The target is a PucR family transcriptional regulator from Paenibacillus.

Target sequence: MRRLWQRFAQEDKSGELQQTLQAYYEENGEQRRIAERLAIHRNTLRYRLQRIHEATGKDPKHFRDLYTLMTARWLSALGDKENGSSV

Starting binder sequence: SEEKKKEKKELKSFRKDLKKSLKEARKLKKFVSEDSELFEILDSLEDFLKKLISHAEYLIENI

Backbone model:
Amino acid sequence: MRRLWQRFAQEDKSGELQQTLQAYYEENGEQRRIAERLAIHRNTLRYRLQRIHEATGKDPKHFRDLYTLMTARWLSALGDKENGSSV
Amino acid sequence: SEEKKKEKKELKSFRKDLKKSLKEARKLKKFVSEDSELFEILDSLEDFLKKLISHAEYLIENI
């Protein structure tokens, strides 16, 4: 998981893909709500999901891959435990 | 389709396992001081498991 996250961070220079995963975590994977939260069209969300798949080898539309990505995010956030970063 | 039916069954089994893990995390929290780092980790794990369960339930309902 550390290598997965490192590759993902290198590909996500703008932070858009990390924002997308954060929205997945907060909106229970509901793509309509995610697109609304991010203020993007569903086609843009689909493109970002493709970018995540390319960067990580994990397809967020496949539930096992999505849970692997969400676990990696949680572990990264846990390792960054400070006031404000874990809440 | 048969593929969706299999995926839904796997999701339901996964949700059941997540619910078991959530119960165990809650049990462990009872034996740990609320001021400890371990309690904070278990609290974070509880929150994370709740989110995974909620997401699995969404997928089950929409597949």
């Amino acid at each position: 998981m550390r290598r997965l996250w490192q590759r993902f961070a290198q590909e996500d220079k703008s932070g858009e893909l990390q924002q997308t995963l954060q929205a997945y975590y907060e909106e229970n994977g509901e793509q309509r709500r995610i697109a609304e939260r991010l203020a993007i069209h569903r086609n843009t969300l689909r493109y970002r999901l493709q970018r995540i798949h390319e960067a990580t080898g994990k397809d967020p539309k496949h539930f096992r891959d999505l849970y692997t990505l969400m676990t990696a995010r949680w572990l990264s956030a846990l390792g960054d435990k400070e006031n404000g970063s874990s809440v | 389709s048969e593929e969706k039916k299999k995926e839904k069954k796997e999701l339901k089994s996964f949700r059941k396992d997540l619910k078991k893990s959530l119960k165990e995390a809650r049990k462990l929290k009872k034996f740990v001081s609320e001021d400890s780092e371990l309690f904070e980790i278990l609290d974070s794990l509880e929150d994370f498991l709740k989110k995974l369960i909620s997401h699995a339930e969404y997928l089950i309902e929409n597949i």

Every structure and effect reported here rests on computational prediction rather than measurement.

## Variant 1: positions 45, 52, 56 and 58

The starting binder, the first parent, receives Leu45→Tyr, Leu52→Val, Ala56→Ile and Tyr58→Asn in its second helix. Leu45 rests on target Trp74, Leu52 and Ala56 make backbone hydrogen bonds to target Tyr67, and Tyr58 meets target Glu30. For binding, the set is predicted to be harmful. The variant cannot be placed reliably on the target, so contacts do not explain the loss.

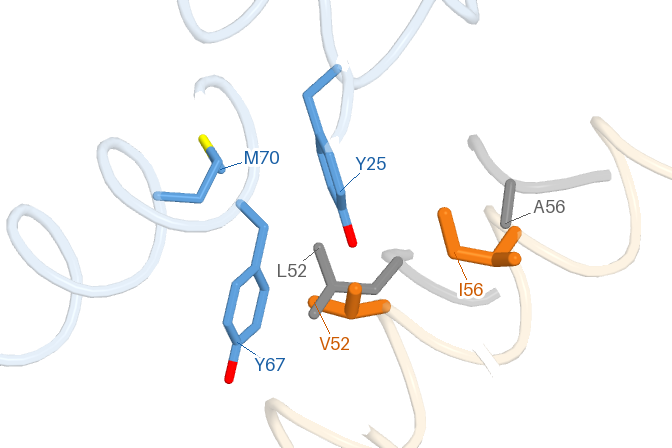
Leu52→Val and Ala56→Ile near target Tyr25, Tyr67 and Met70, with old side chains gray, new ones orange and target residues blue. Each close-up shows one of several predicted models, with close polar atoms joined by dashes; some don't hold up in repeat predictions, and the text doesn't count them.

## Variant 2: positions 11, 14, 40 and 54

The replacements are Leu11→Ala, Phe14→Asp, Glu40→Asp and Ser54→Val. The old residues respectively touch target Phe63, lie against Tyr67, form a salt bridge with Lys81 and graze Asn28. This binder is expected to engage the target less tightly than the parent does. Its pose is uncertain, but removing nonpolar surface beside two aromatic rings is a plausible cost.

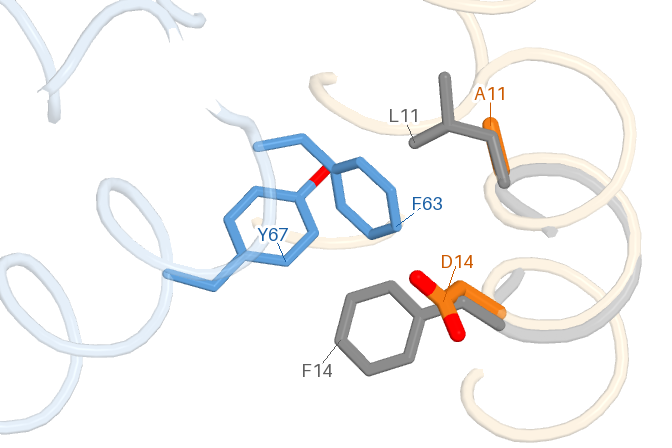
Phe14→Asp and Leu11→Ala, laid onto the parent's pose, beside target Phe63 and Tyr67.

## Variant 3: positions 14, 28 and 37

Phe14→Tyr alters a residue lying against target Tyr67, while Leu28→Ile and Glu37→Arg alter two with no consistent target contact. The binder ends up binding better in the prediction and becomes the parent. Tyr14 spans target Phe63 and Tyr67, and Arg37 forms a salt bridge with target Glu82, despite also lying against the like-charged Lys81. Either gain could contribute.

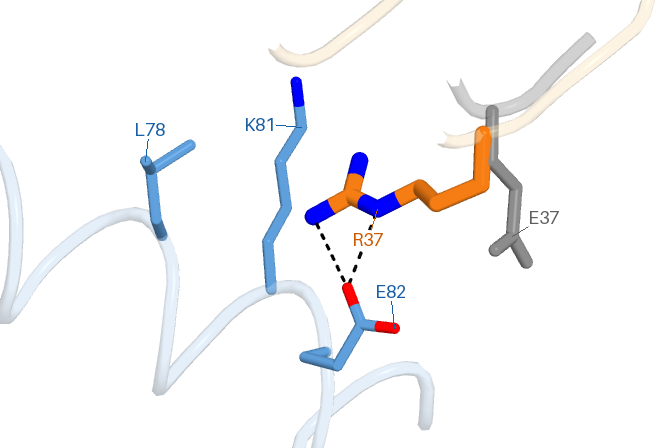
Glu37→Arg beside target Leu78, Lys81 and Glu82.

## Variant 4: positions 7, 10, 11 and 37

This variant combines Glu7→Tyr, Glu10→Tyr, Leu11→Ile and Arg37→Ile. Glu7 and Leu11 contact target Phe63, Glu10 brushes target Phe63 and Arg64, and Arg37 pairs with target Glu82. The combination is computed to be very harmful to binding. No dependable pose emerges, although isoleucine cannot keep the salt bridge, and packing around Phe63 may also suffer.

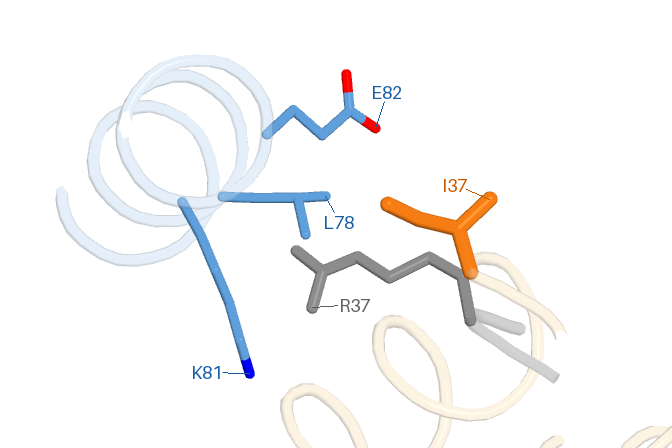
Arg37→Ile beside target Leu78, Lys81 and Glu82.

## Variant 5: positions 10, 41 and 44

Glu10→Ile, at the interface edge, accompanies Ile41→Tyr and Ser44→Met. Ile41 sits against target Leu78, and Ser44 hydrogen-bonds to target Trp74. The resulting binder is predicted to hold the target far less tightly than the parent does. Its placement is unresolved, but methionine lacks the serine hydroxyl, and the larger side chains may crowd the helix face.

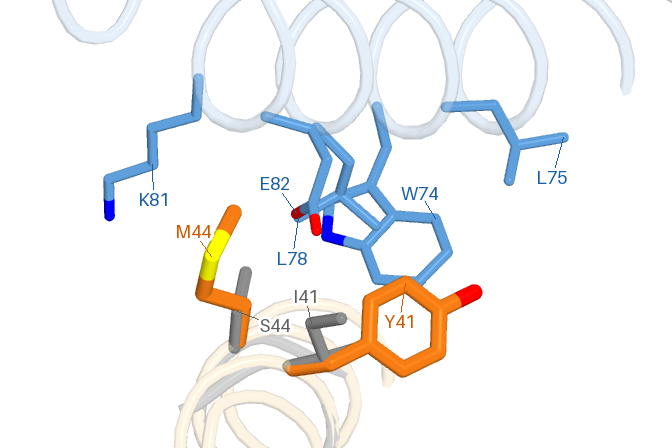
Ile41→Tyr and Ser44→Met, laid onto the parent's pose, near target Trp74, Leu78 and Lys81.

## Variant 6: positions 7, 51 and 59

The replacements are Glu7→Leu, Lys51→Phe and Leu59→Phe. Glu7 meets target Phe63, Lys51 lies along target Tyr25, and Leu59 only skims target Phe63 and Tyr67. Modelled binding ends up much worse. With no trustworthy pose, the cause remains open.

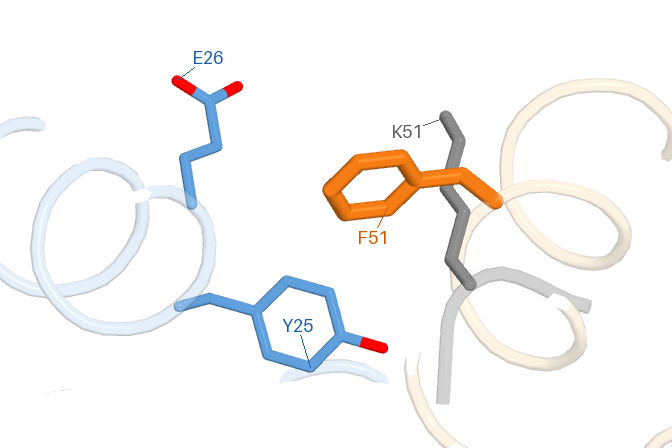
Lys51→Phe beside target Tyr25 and Glu26.

## Variant 7: position 51

Lys51→Arg alone changes the residue lying along target Tyr25. For predicted binding, it is essentially inconsequential, and the parent is retained. Arg51 keeps that contact and adds a backbone hydrogen bond with Tyr25, suggesting that either long, positive side chain serves here.

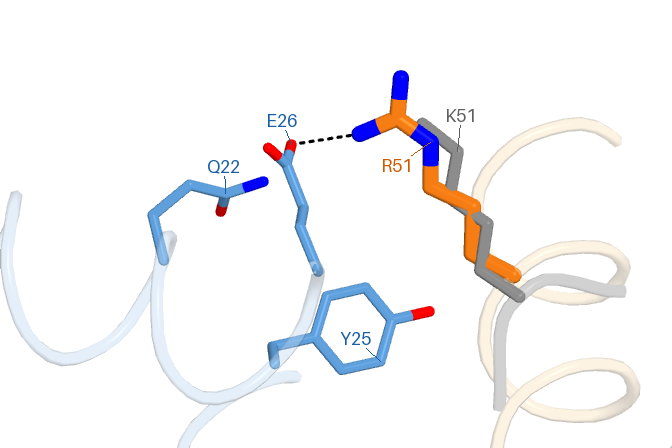
Lys51→Arg beside target Gln22, Tyr25 and Glu26.

## Variant 8: positions 45, 51 and 59

Leu45→Lys, Lys51→His and Leu59→Glu alter residues that respectively contact target Trp74, contact Tyr25 and graze Phe63 and Tyr67. The binder bearing them is expected to engage far more weakly than the parent. It has no reliable pose, though charges replacing leucines near aromatic rings may be costly to shield from water.

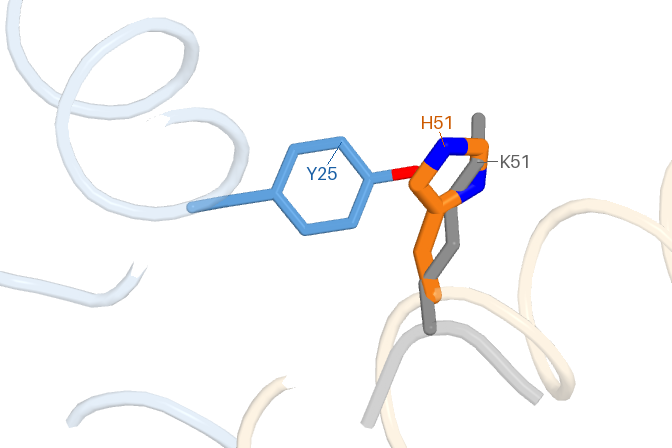
Lys51→His beside target Tyr25.

## Variant 9: position 55

His55→Phe replaces a ring that contacts target Asn28, Leu66 and Tyr67 and hydrogen-bonds to Tyr67 and the Gly29 backbone. The binder ends up with far better predicted binding and becomes the parent. Phe55 nestles among target Tyr24, Tyr25, Asn28, Gly29, Phe63 and Leu66. Elsewhere, binder Leu18 gains target Phe63 and Tyr67, and binder Ile41 gains Trp74, while binder Glu7 leaves Phe63 and Ala56 loses its bond to Tyr67. This largely nonpolar pocket apparently rewards a hydrophobic ring more than histidine's hydrogen bonds.

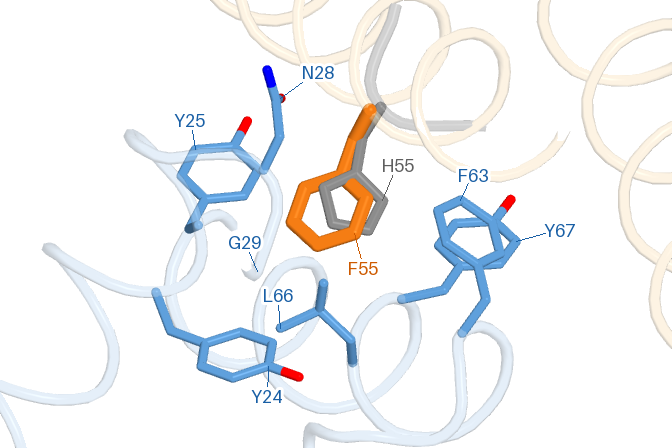
His55→Phe among target Tyr24, Tyr25, Asn28, Gly29, Phe63, Leu66 and Tyr67.

## Variant 10: positions 37, 41, 48 and 56

Here Arg37→Met, Ile41→Ala, Phe48→Leu and Ala56→Ile come together. On the target, Glu82 pairs with Arg37, Trp74 and Leu78 support Ile41, Met70, Thr71 and Trp74 surround Phe48, and Phe63 meets Ala56. The predicted effect on binding is severely harmful. The pose is uncertain, but a lost salt bridge and smaller side chains around Trp74 could both matter.

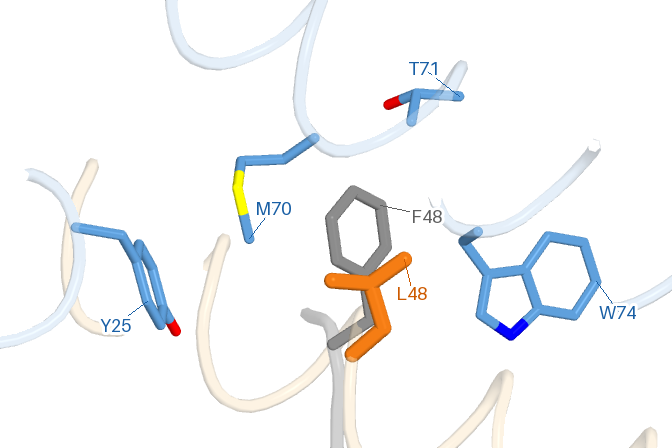
Phe48→Leu beside target Tyr25, Met70, Thr71 and Trp74.

## Variant 11: position 52

Leu52→Phe enlarges a residue touching target Tyr25 and Tyr67. This binder is computed to engage less tightly than the parent does. Phe52 additionally reaches target Phe63, Leu66 and Met70, but binder Phe55 loses target Tyr24 and Tyr25, and binder Tyr14 loses Tyr67. The larger ring probably gains its contacts by unseating its neighbours.

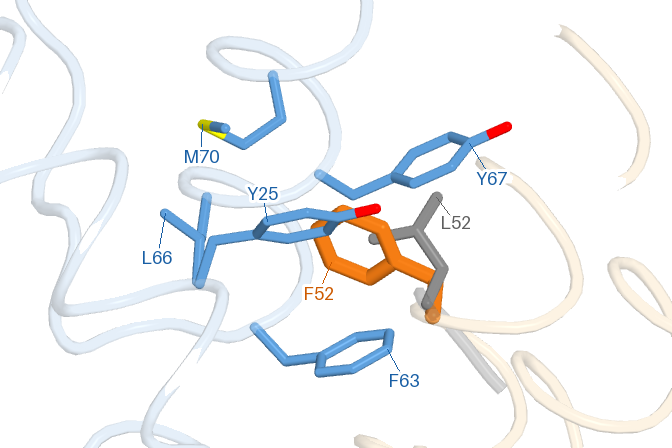
Leu52→Phe among target Tyr25, Phe63, Leu66, Tyr67 and Met70.

## Variant 12: positions 48, 51 and 52

Phe48→Gln joins Lys51→Arg and Leu52→Phe. Phe48 covers target Met70, Thr71 and Trp74, Lys51 contacts target Tyr25 and hydrogen-bonds to Asn28 and the Glu26 backbone, and Leu52 touches target Tyr25 and Tyr67. Predicted binding ends up much worse. Gln48 retains only Trp74, Arg51 retains only Tyr25, and Phe52 spreads as before. Because the loss exceeds that of Leu52→Phe alone, and arginine was neutral in an earlier parent, the polar Gln48 is a likely contributor.

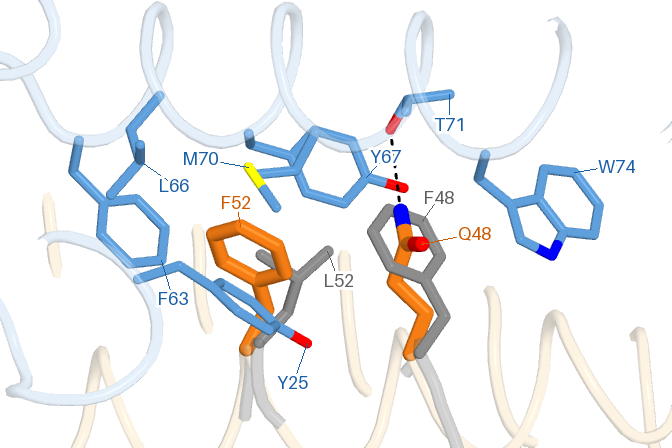
Leu52→Phe and Phe48→Gln near target Tyr67, Met70, Thr71 and Trp74.

## Variant 13: positions 14, 41, 45 and 58

The replacements are Tyr14→Asn, Ile41→Asn, Leu45→Ile and Tyr58→Asn. Tyr14 covers target Phe63, Arg64 and Tyr67, Ile41 and Leu45 share target Trp74, and Tyr58 touches target Asn28 and hydrogen-bonds to Glu30. For binding, the set is predicted to be highly damaging. No pose is dependable, but short asparagines may fail to cover what the tyrosines did.

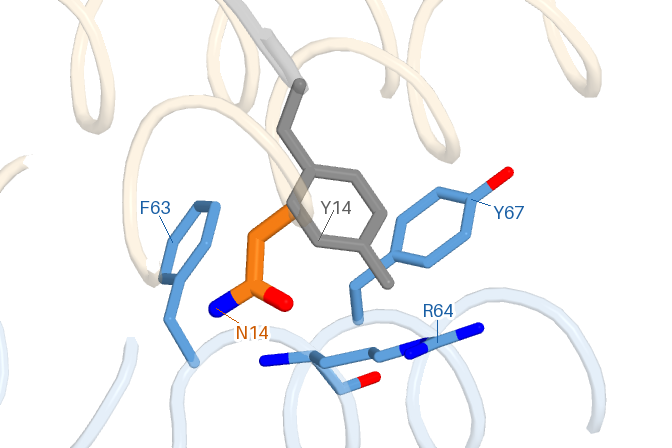
Tyr14→Asn beside target Phe63, Arg64 and Tyr67.

## Variant 14: positions 47, 51, 56 and 59

This variant carries Asp47→Ala, Lys51→Arg, Ala56→Val and Leu59→Gln. Asp47 has no lasting contact, Lys51 engages target Tyr25, Glu26 and Asn28, and Ala56 and Leu59 touch target Phe63. The binder is expected to hold the target more tightly than the parent does, and takes its place. Arg51 hydrogen-bonds to Asn28 and the Tyr25 backbone, Gln59 bonds to the Asn28 backbone, Val56 stays on Phe63, and Ala47 remains unengaged. Added polar anchoring and fuller packing may both help, although neither is isolated.

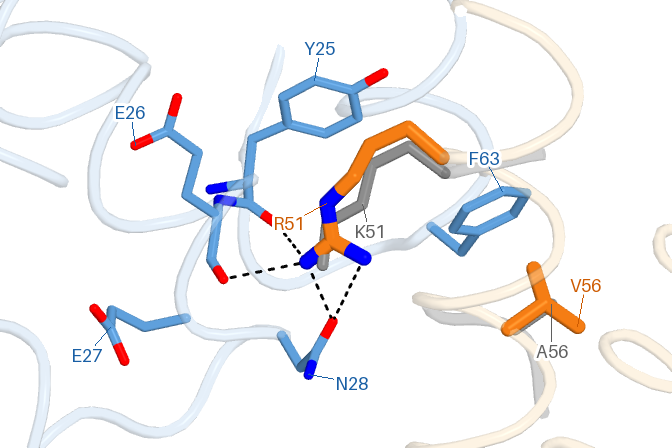
Lys51→Arg and Ala56→Val near target Tyr25, Glu26, Asn28 and Phe63.

## Variant 15: position 11

Leu11→Ile reshapes a side chain resting on target Phe63. The binder ends up binding worse in the prediction. Ile11 scarcely reaches the ring, suggesting that branching nearer the backbone fits less well even though size and hydrophobicity are preserved.

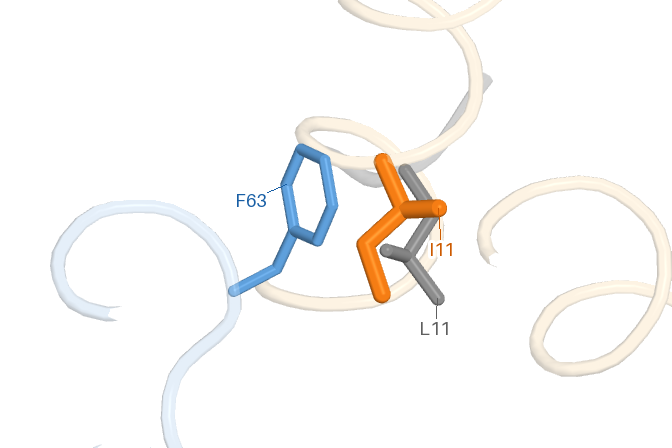
Leu11→Ile beside target Phe63.

## Variant 16: positions 11, 18, 37 and 55

Leu11→Arg, Leu18→Val, Arg37→Lys and Phe55→Gln alter the respective partners of target Phe63, Tyr67, Glu82 and the pocket beside Tyr24. Their computed effect on binding is very harmful. The complex cannot be modelled with confidence, but given variant 9, losing the Phe55 ring is a likely contributor.

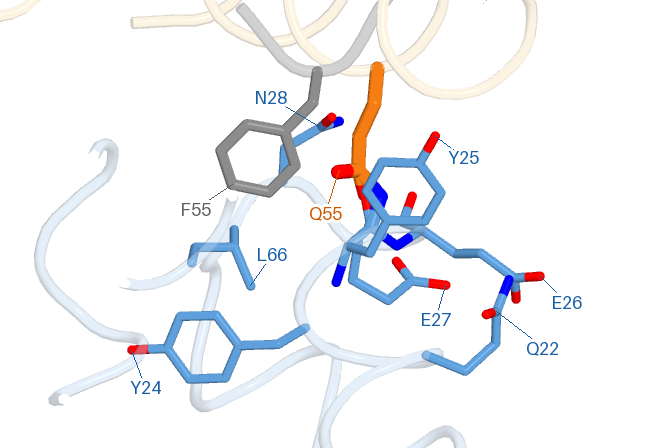
Phe55→Gln near target Tyr24, Tyr25, Asn28 and Leu66.

## Variant 17: positions 41, 45, 48 and 56

The replacements are Ile41→Lys, Leu45→Tyr, Phe48→Met and Val56→Leu. Ile41 touches target Leu78, Leu45 target Trp74, and Val56 target Phe63, while Phe48 spans target Tyr25, Met70, Thr71 and Trp74. This binder is predicted to engage more tightly than the parent does, and is kept. Lys41 retains Leu78 and adds a backbone hydrogen bond with Trp74, Tyr45 lies on Trp74, Met48 keeps Met70 and Thr71, and Leu56 stays on Phe63. Binder Leu18 regains Phe63 as Leu11 leaves it. An aromatic partner for Trp74 may complement the flexible methionine, but the gain belongs to the set.

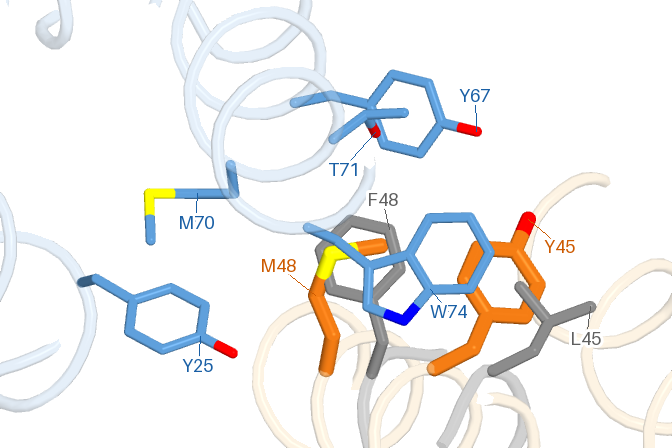
Phe48→Met and Leu45→Tyr near target Met70, Thr71 and Trp74.

## The resulting design

Variant 17 is the best design overall, with a confidently modelled interface and far better predicted binding than the start. It accumulates the replacements of variants 3, 9, 14 and 17.

Final binder sequence: SEEKKKEKKELKSYRKDLKKSLKEARKIKKFVSEDSRLFEKLDSYEAMLKRLISFLEYQIENI

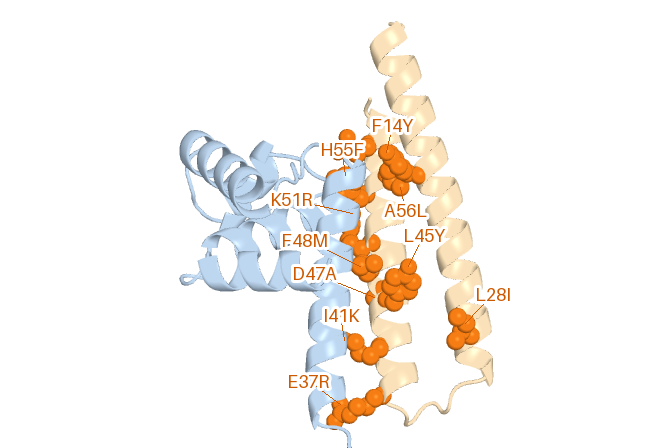
The final complex, with the target pale blue, the binder pale orange and side chains that differ from the start as orange spheres.

The predictions favor an interface carried mainly by the binder's second helix. The clearest preference is for phenylalanine at 55, in the pocket lined by target Tyr24, Tyr25, Phe63 and Leu66, with leucine beside it at 52. Combined replacements give less direct support for nonpolar side chains at 48, against target Met70 and Thr71, and at 56, which joins binder Tyr14 and Leu18 around target Phe63. Tyrosine or leucine at 45 suits target Trp74, and isoleucine or lysine at 41 can cover target Leu78.

Around this core, the favored design has hydrogen-bonding side chains: Ser44 for target Trp74, Arg51 and Gln59 for target Asn28, and Tyr58 for target Glu30. The predictions disfavor phenylalanine at 52 and isoleucine at 11. More tentatively, they argue against glutamine at 48 or 55, short polar residues at 14 or 58, and a charge at 45.